# Side-chain changes at the interface of a nanobody and an antitoxin domain

The binder covered a largely helical surface on which acidic side chains flanked a hydrophobic patch of isoleucine and tryptophan. This surface belonged to the target, an antitoxin Xre/MbcA/ParS-like toxin-binding domain-containing protein from Rhodanobacteraceae. The binder, a 125-residue nanobody, engaged it through all three complementarity-determining regions (CDRs).

Target sequence: MRRNNSVFAAVAQNLTRIDEIRKAAVAEAFSVLEQHDPEVADILLTQFGDRKRAASWMCASQRCLDGRTAYQALADGDIDGLWDLIAGDSVRDGISPDRV

Starting nanobody sequence: QVQLVESGGGSVQAGGSLRLSCAASGNISSIRVMGWFRQGPGKEREGVASIHLRAGLPYYTDSVKGRFTISQDNAKNTIYLQMNSLKPEDTAMYFCAGSTNYNFRNLDPSEFDYWGRGTQVTVSS

Residues were numbered sequentially along each chain, not by an antibody convention. Each candidate was made from, and compared with, the best design at that point, called the parent. All structures, and all gains, losses and ties in binding, were computed rather than measured.

## 1. G56Y and F104L

The first candidate combined G56Y in CDR2 with F104L in CDR3. Binder G56 had grazed target R92, and F104 had rested against target I43 and T46. With both changes introduced, binding was predicted to stay about the same, and the starting design remained the parent.

In a shifted pose, Y56 lay against target A87, while L104 only brushed I43. Binder P58 also met target P97, and Y102 formed a hydrogen bond to target D42. These gains may have offset the packing lost at position 104.

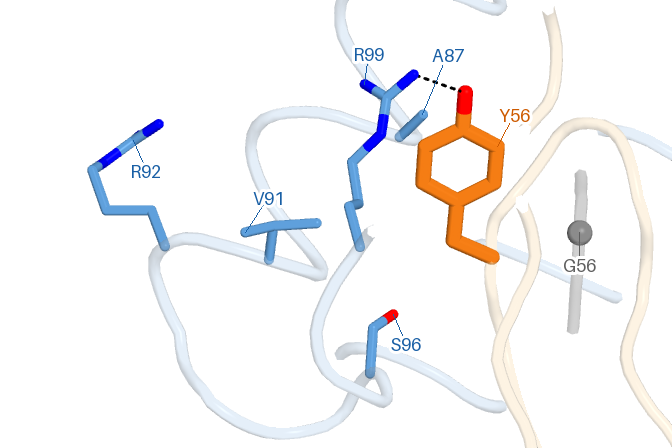
G56Y, with the old side chain in gray, the new one in orange, and target A87, V91, R92, S96 and R99 in blue. Dashes in these pictures mark polar contacts in a single prediction; some don't hold up in repeat predictions, and the text doesn't count them.

## 2. P58W and R105W

P58W replaced a CDR2 proline that scarcely reached target R92, and R105W a CDR3 arginine lying against target T46. Engineered into the parent, the pair tightened predicted binding and was carried forward.

W58 packed against R92, and W105 spread over target D42, I43 and T46. The pose shifted: binder A55 met target W83, L57 met R92 and Y102 hydrogen-bonded to D42, while F104 left T46. The broad indole rings probably buried more surface, although neither change was tested alone.

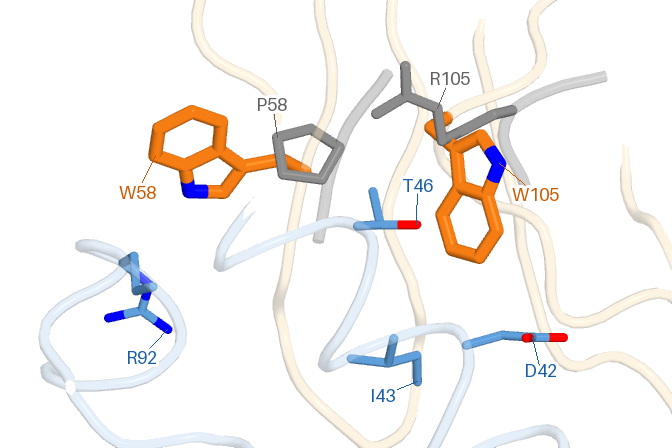
R105W and P58W beside target D42, I43, T46 and R92.

## 3. R32Y

R32Y replaced the CDR1 arginine that formed a salt bridge with target E39. Owing to this change, the modelled interaction was severely undermined, and the parent was kept.

No reliable binding pose emerged. Tyrosine can donate a hydrogen bond but carries no positive charge, so loss of the ion pair was the likely cause.

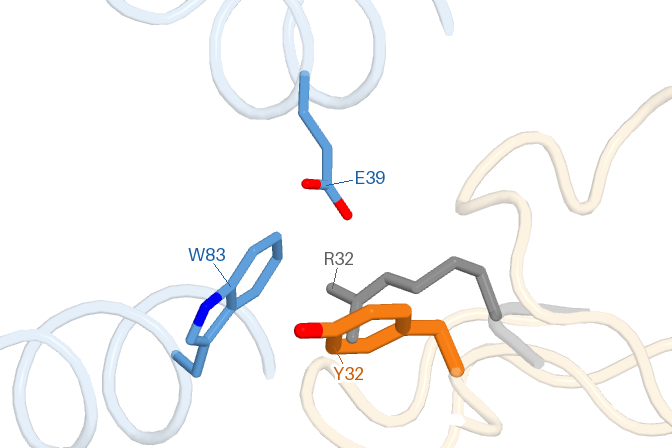
R32Y near target E39 and W83.

## 4. L57F

L57F put an aromatic ring in place of the CDR2 leucine that lay against target Q47 and R92. The change made predicted binding much weaker and was discarded.

The complex was too uncertain for new contacts to be assigned. A rigid, flat ring may have fitted poorly where the smaller, branched leucine had sat.

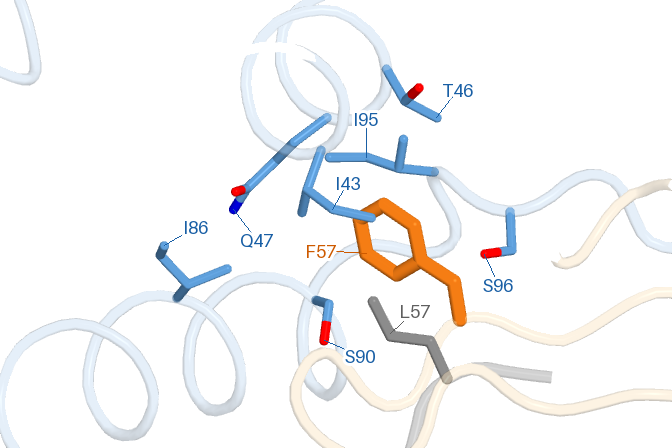
L57F among target residues including I43, T46, Q47 and I86.

## 5. W58F and F104L

W58F and F104L reduced the size of side chains that rested on target R92 and Q47, respectively. The resulting nanobody was predicted to bind far worse, and the parent stood.

It could not be placed on the target with confidence. F104L had been tolerated in candidate 1, which cast some suspicion on the loss of the indole at position 58, but the different background left the cause unresolved.

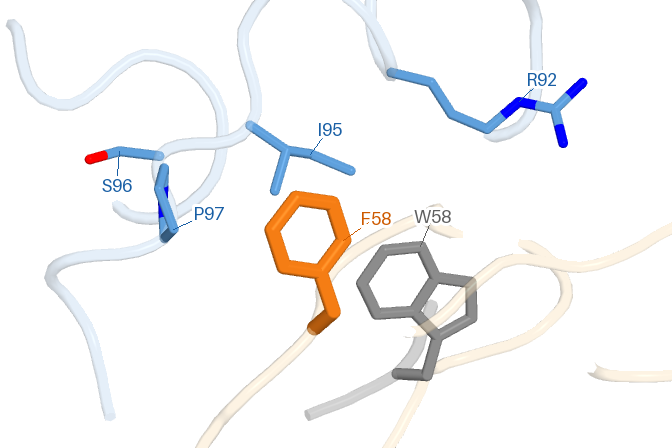
W58F with target R92, I95, S96 and P97.

## 6. L57F and Y102R

This candidate paired L57F with Y102R in CDR3. L57 had contacted target Q47 and R92, while Y102 had lain along target E39 and D42, hydrogen-bonding to the latter. Predicted affinity after these changes was sharply reduced, and neither was retained.

No dependable pose was found. Because L57F alone had already been very damaging, the result said little about arginine at position 102.

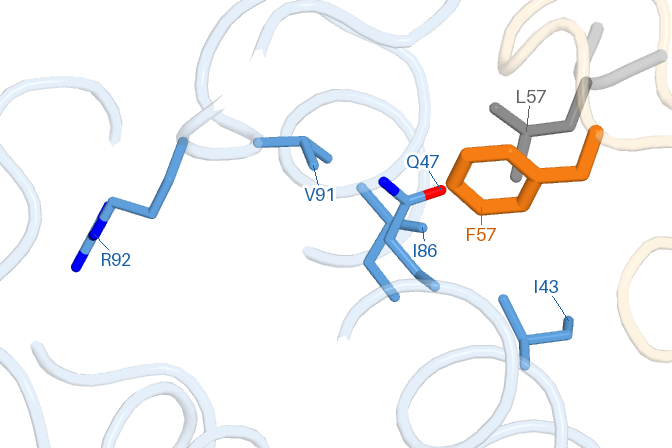
L57F beside target I43, Q47, I86, V91 and R92.

## 7. R32F

R32F exchanged the arginine paired with target E39 for a nonpolar ring. When it was introduced, binding was predicted to weaken greatly, so R32 stayed.

The binding geometry was left undefined. Together with R32Y, this suggested that an aromatic ring, with or without a hydroxyl, could not stand in for a positive charge beside the glutamate.

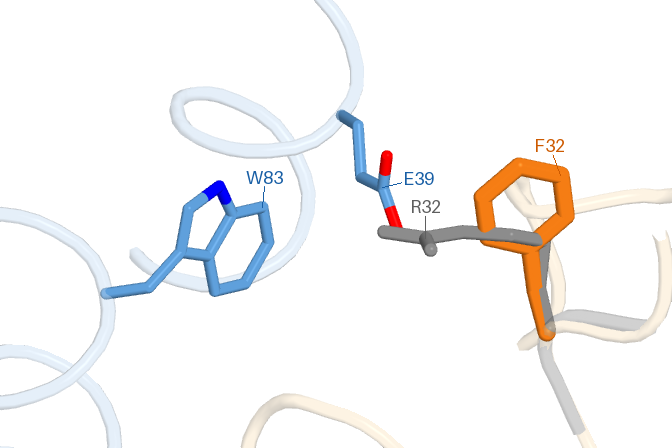
R32F overlaid on the parent's pose, with target E39 and W83.

## 8. R32D and R54D

R32D and R54D reversed charges in CDR1 and CDR2. R32 had paired with target E39. R54 had formed salt bridges with target D80 and D84, hydrogen-bonded to the D80 backbone and leaned on W83. Built into the parent, the changes drastically loosened predicted binding and were dropped.

No credible complex resulted. Aspartates facing the target's carboxylates would be expected to turn attraction into repulsion, although the share of each change was unknown.

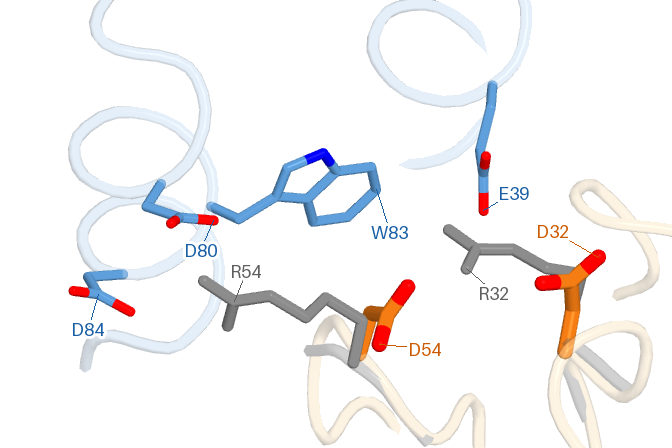
R54D and R32D overlaid on the parent's pose, with target E39, D80, W83 and D84.

## 9. H52I and A55Y

H52I and A55Y both altered CDR2. H52 had hydrogen-bonded to target E39 while nestling against I43 and W83, and A55 had also touched W83. As a result of the pair, the computed interaction was heavily undermined, and the parent was retained.

The pose was unreliable. Isoleucine could not supply the histidine's hydrogen bond, and tyrosine may have crowded W83; either or both could have been responsible.

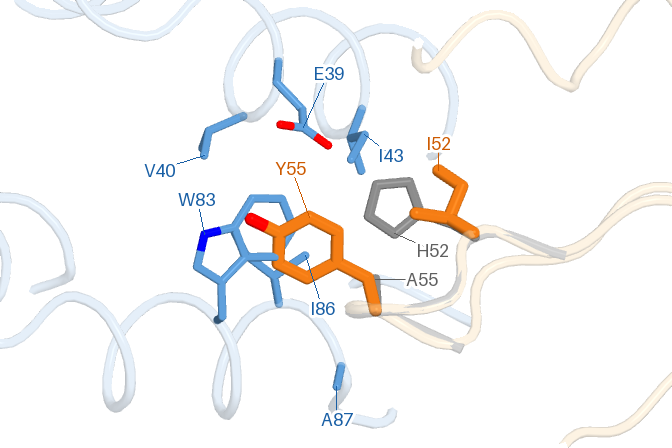
A55Y and H52I overlaid on the parent's pose, near target E39, I43, W83, I86 and A87.

## 10. A55I

A55I enlarged the alanine whose methyl group sat against target W83. This made predicted binding far weaker, and the change was set aside.

The nanobody had no well-defined placement. Although the neighbouring target surface was hydrophobic, there was probably too little room for a bulky, β-branched side chain.

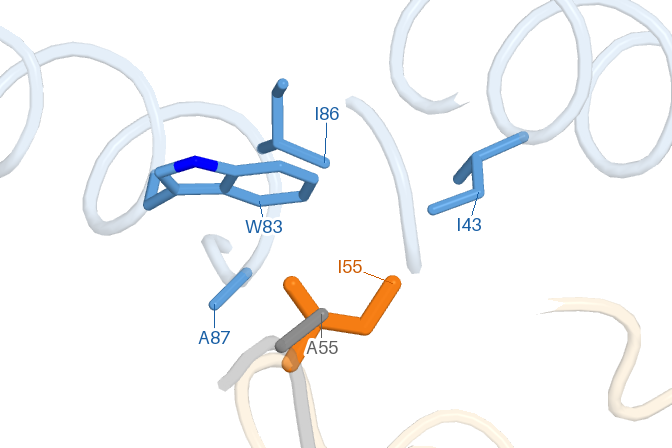
A55I with target I43, W83, I86 and A87.

## 11. L57Y

L57Y substituted tyrosine for the leucine touching target Q47 and R92. This nanobody was predicted to bind much worse and did not replace the parent.

Y57 packed against target I43, T46 and Q47 and hydrogen-bonded to Q47, and binder Y102 reached target P38. However, position 57 lost R92, A55 lost target W83, and W105 lost target D42. The ring may have made its own contacts at its neighbours' expense, although the contacts alone did not explain so large a decline.

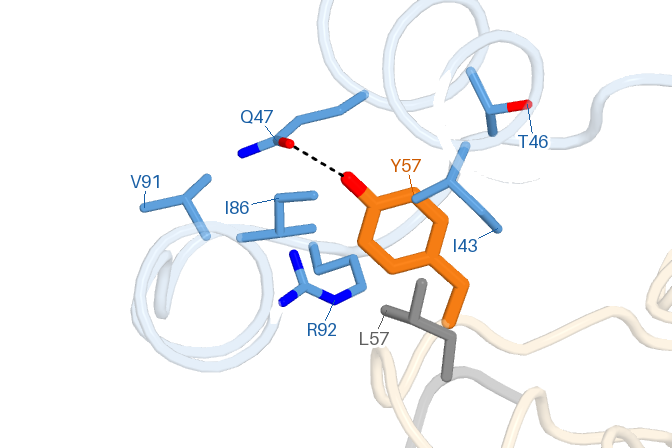
L57Y among target I43, T46, Q47, I86, V91 and R92.

## 12. H52M

H52M replaced the histidine that hydrogen-bonded to target E39 and lay against I43 and W83. Computed affinity after the change was greatly reduced, and H52 was kept.

No trustworthy pose was obtained. Methionine offers hydrophobic packing but lacks both the flat ring and the hydrogen-bond donor, which suggested that nonpolar bulk was insufficient here.

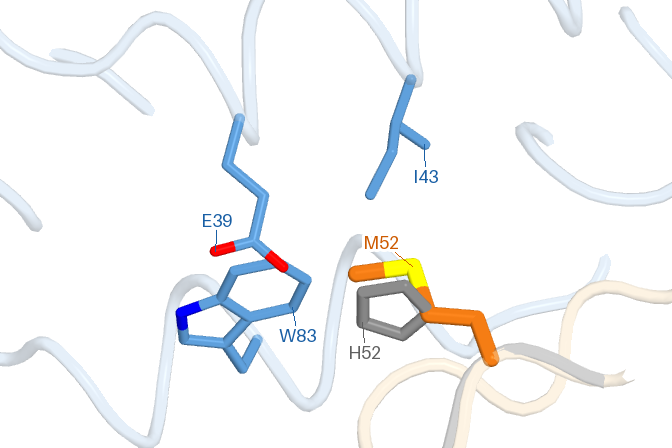
H52M overlaid on the parent's pose, with target E39, I43 and W83.

## 13. H52F and F104Y

H52F altered the residue contacting target E39, I43 and W83, while F104Y added a hydroxyl to the ring resting on target Q47. With these changes introduced, binding was expected to weaken severely, and the parent remained in place.

New contacts could not be assigned reliably. Phenylalanine preserved a ring at position 52 but could not form the hydrogen bond to E39. That explanation agreed with H52M, though the two changes here were not separated.

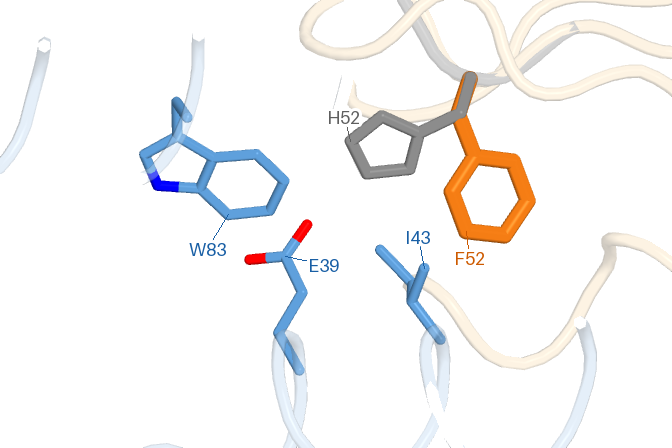
H52F overlaid on the parent's pose, beside target E39, I43 and W83.

## 14. R54N and L57V

R54N shortened and neutralised the arginine engaging target D80, W83 and D84, and L57V trimmed the leucine against target Q47 and R92. Engineered into the parent, they greatly loosened modelled binding and were not adopted.

The arrangement of the complex was uncertain. Asparagine could not maintain the salt bridges, and valine may have fallen short of the leucine's partners, but neither effect was isolated.

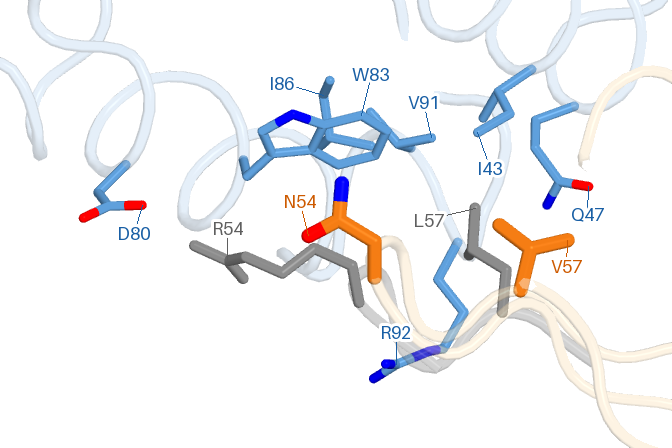
R54N and L57V overlaid on the parent's pose, near target Q47, D80, W83 and R92.

## 15. G56N

G56N added a small polar side chain where glycine had only grazed target R92. Through this change, the predicted interaction was reinforced, and the candidate became the parent.

N56 made only glancing contact with target A87 and R92, so the contacts did not explain the gain. Asparagine tolerates many of the turn conformations open to glycine and may have steadied the loop.

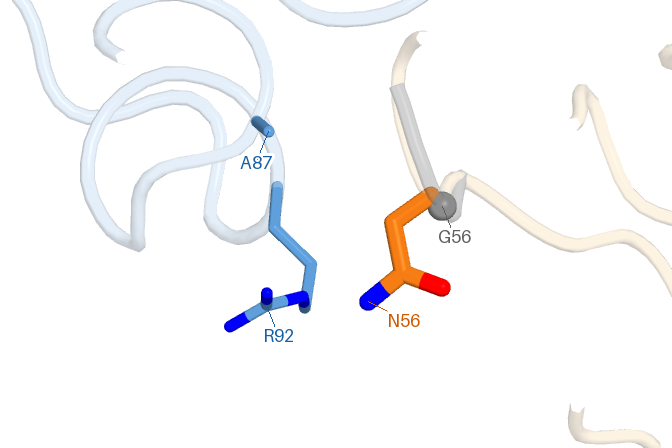
G56N beside target A87 and R92.

## 16. R54F and F104S

R54F replaced the arginine that bridged target D80 and D84 and leaned on W83. F104S removed a ring that by now only skimmed target I43 and Q47. Together they made predicted binding much weaker and were discarded.

No convincing pose emerged. The loss of the R54 salt bridges seemed the likelier cause, given how little F104 touched, but a contribution from the serine could not be excluded.

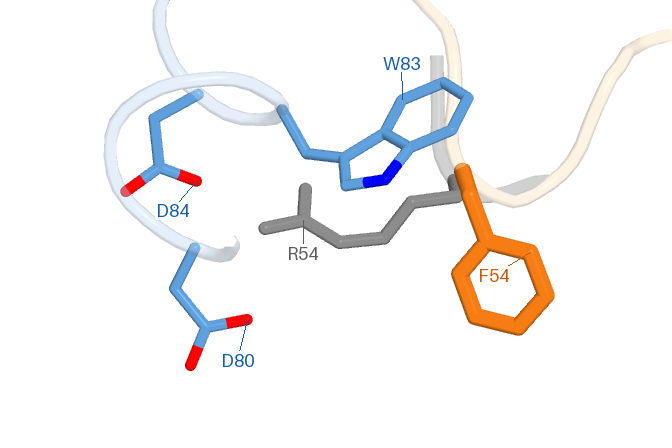
R54F overlaid on the parent's pose, with target D80, W83 and D84.

## 17. L57A

L57A cut the leucine against target Q47 and R92 back to a methyl group. The nanobody was predicted to bind worse, and L57 was retained.

A57 still reached Q47 but no longer R92. Binder A55, N56 and F104 gained packing against target I43, A87 and T46, respectively, while W105 lost I43. These adjustments apparently did not make up for the leucine's reach.

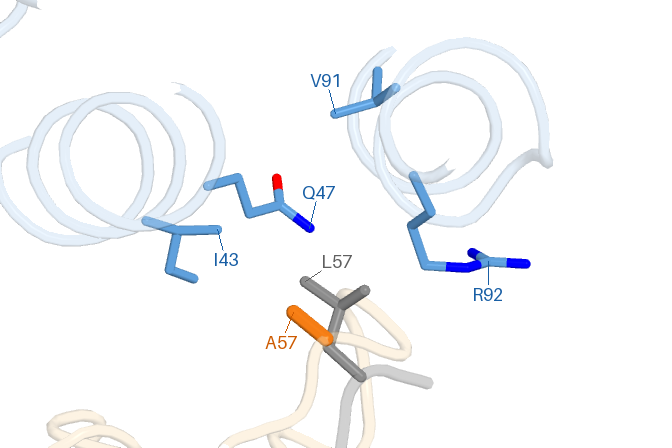
L57A with target I43, Q47, V91 and R92.

## 18. A55G and F104Y

A55G removed the methyl group resting on target W83, and F104Y extended the ring that lightly touched target I43 and Q47. Predicted affinity after these changes was improved, and both were kept.

Y104 formed a hydrogen bond to Q47, while G55 only brushed target W83, I86 and A87. The new polar contact, a roomier fit for CDR2, or both may have produced the gain.

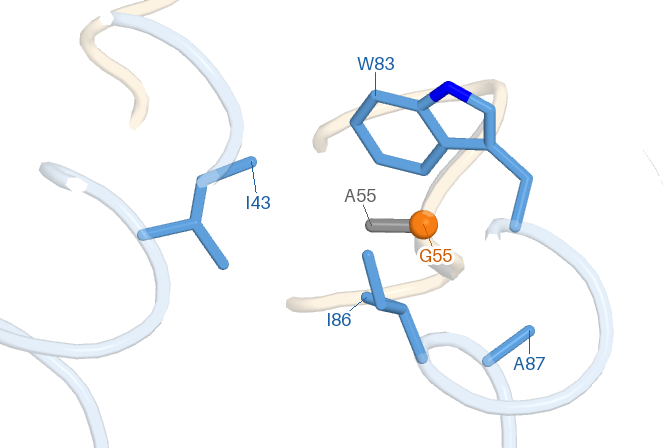
A55G near target I43, W83, I86 and A87.

## The final design and the target's preferences

Candidate 18 was the best design overall, carrying A55G, G56N, P58W, F104Y and R105W. It was predicted to bind far better than the starting nanobody, although confidence in its modelled interface was only moderate.

Final nanobody sequence: QVQLVESGGGSVQAGGSLRLSCAASGNISSIRVMGWFRQGPGKEREGVASIHLRGNLWYYTDSVKGRFTISQDNAKNTIYLQMNSLKPEDTAMYFCAGSTNYNYWNLDPSEFDYWGRGTQVTVSS

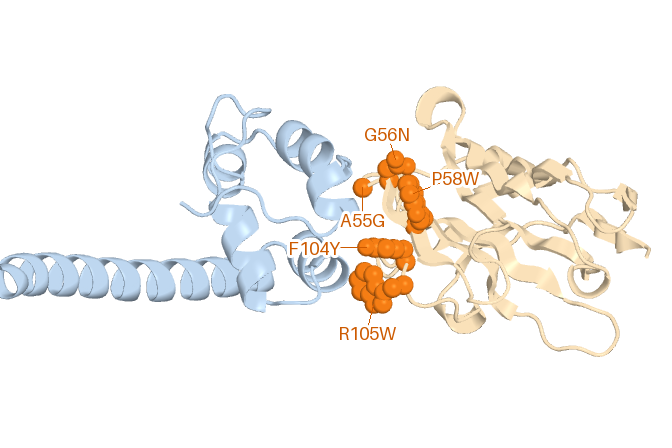
The whole final complex, with the target in pale blue, the binder in pale orange and the side chains that differ from the start as orange spheres.

The predictions favored a charged and polar core facing the target's acidic residues. Binder R32 paired with target E39, and R54 with D80 and D84, while H52 combined a hydrogen bond to E39 with packing against I43 and W83. Single changes supported the importance of R32 and H52, whereas R54 was altered only in combination. The same caveat applied to binder Y102, which covered target P38, E39 and D42 and hydrogen-bonded to D42.

Within CDR2, the favored side chains were closely matched in size to their sites: glycine or alanine at 55, leucine at 57, and asparagine at 56, whose backbone hydrogen-bonded to target R92 in the final model. Large rings were favored elsewhere, each as part of a paired change: tryptophan at 58 against target R92, tryptophan at 105 across D42, I43 and T46, and tyrosine at 104 reaching Q47.

The predictions argued against removing or reversing the positive charges at binder positions 32 and 54, placing a purely nonpolar residue at 52, adding bulk at 55, and making 57 either aromatic or smaller.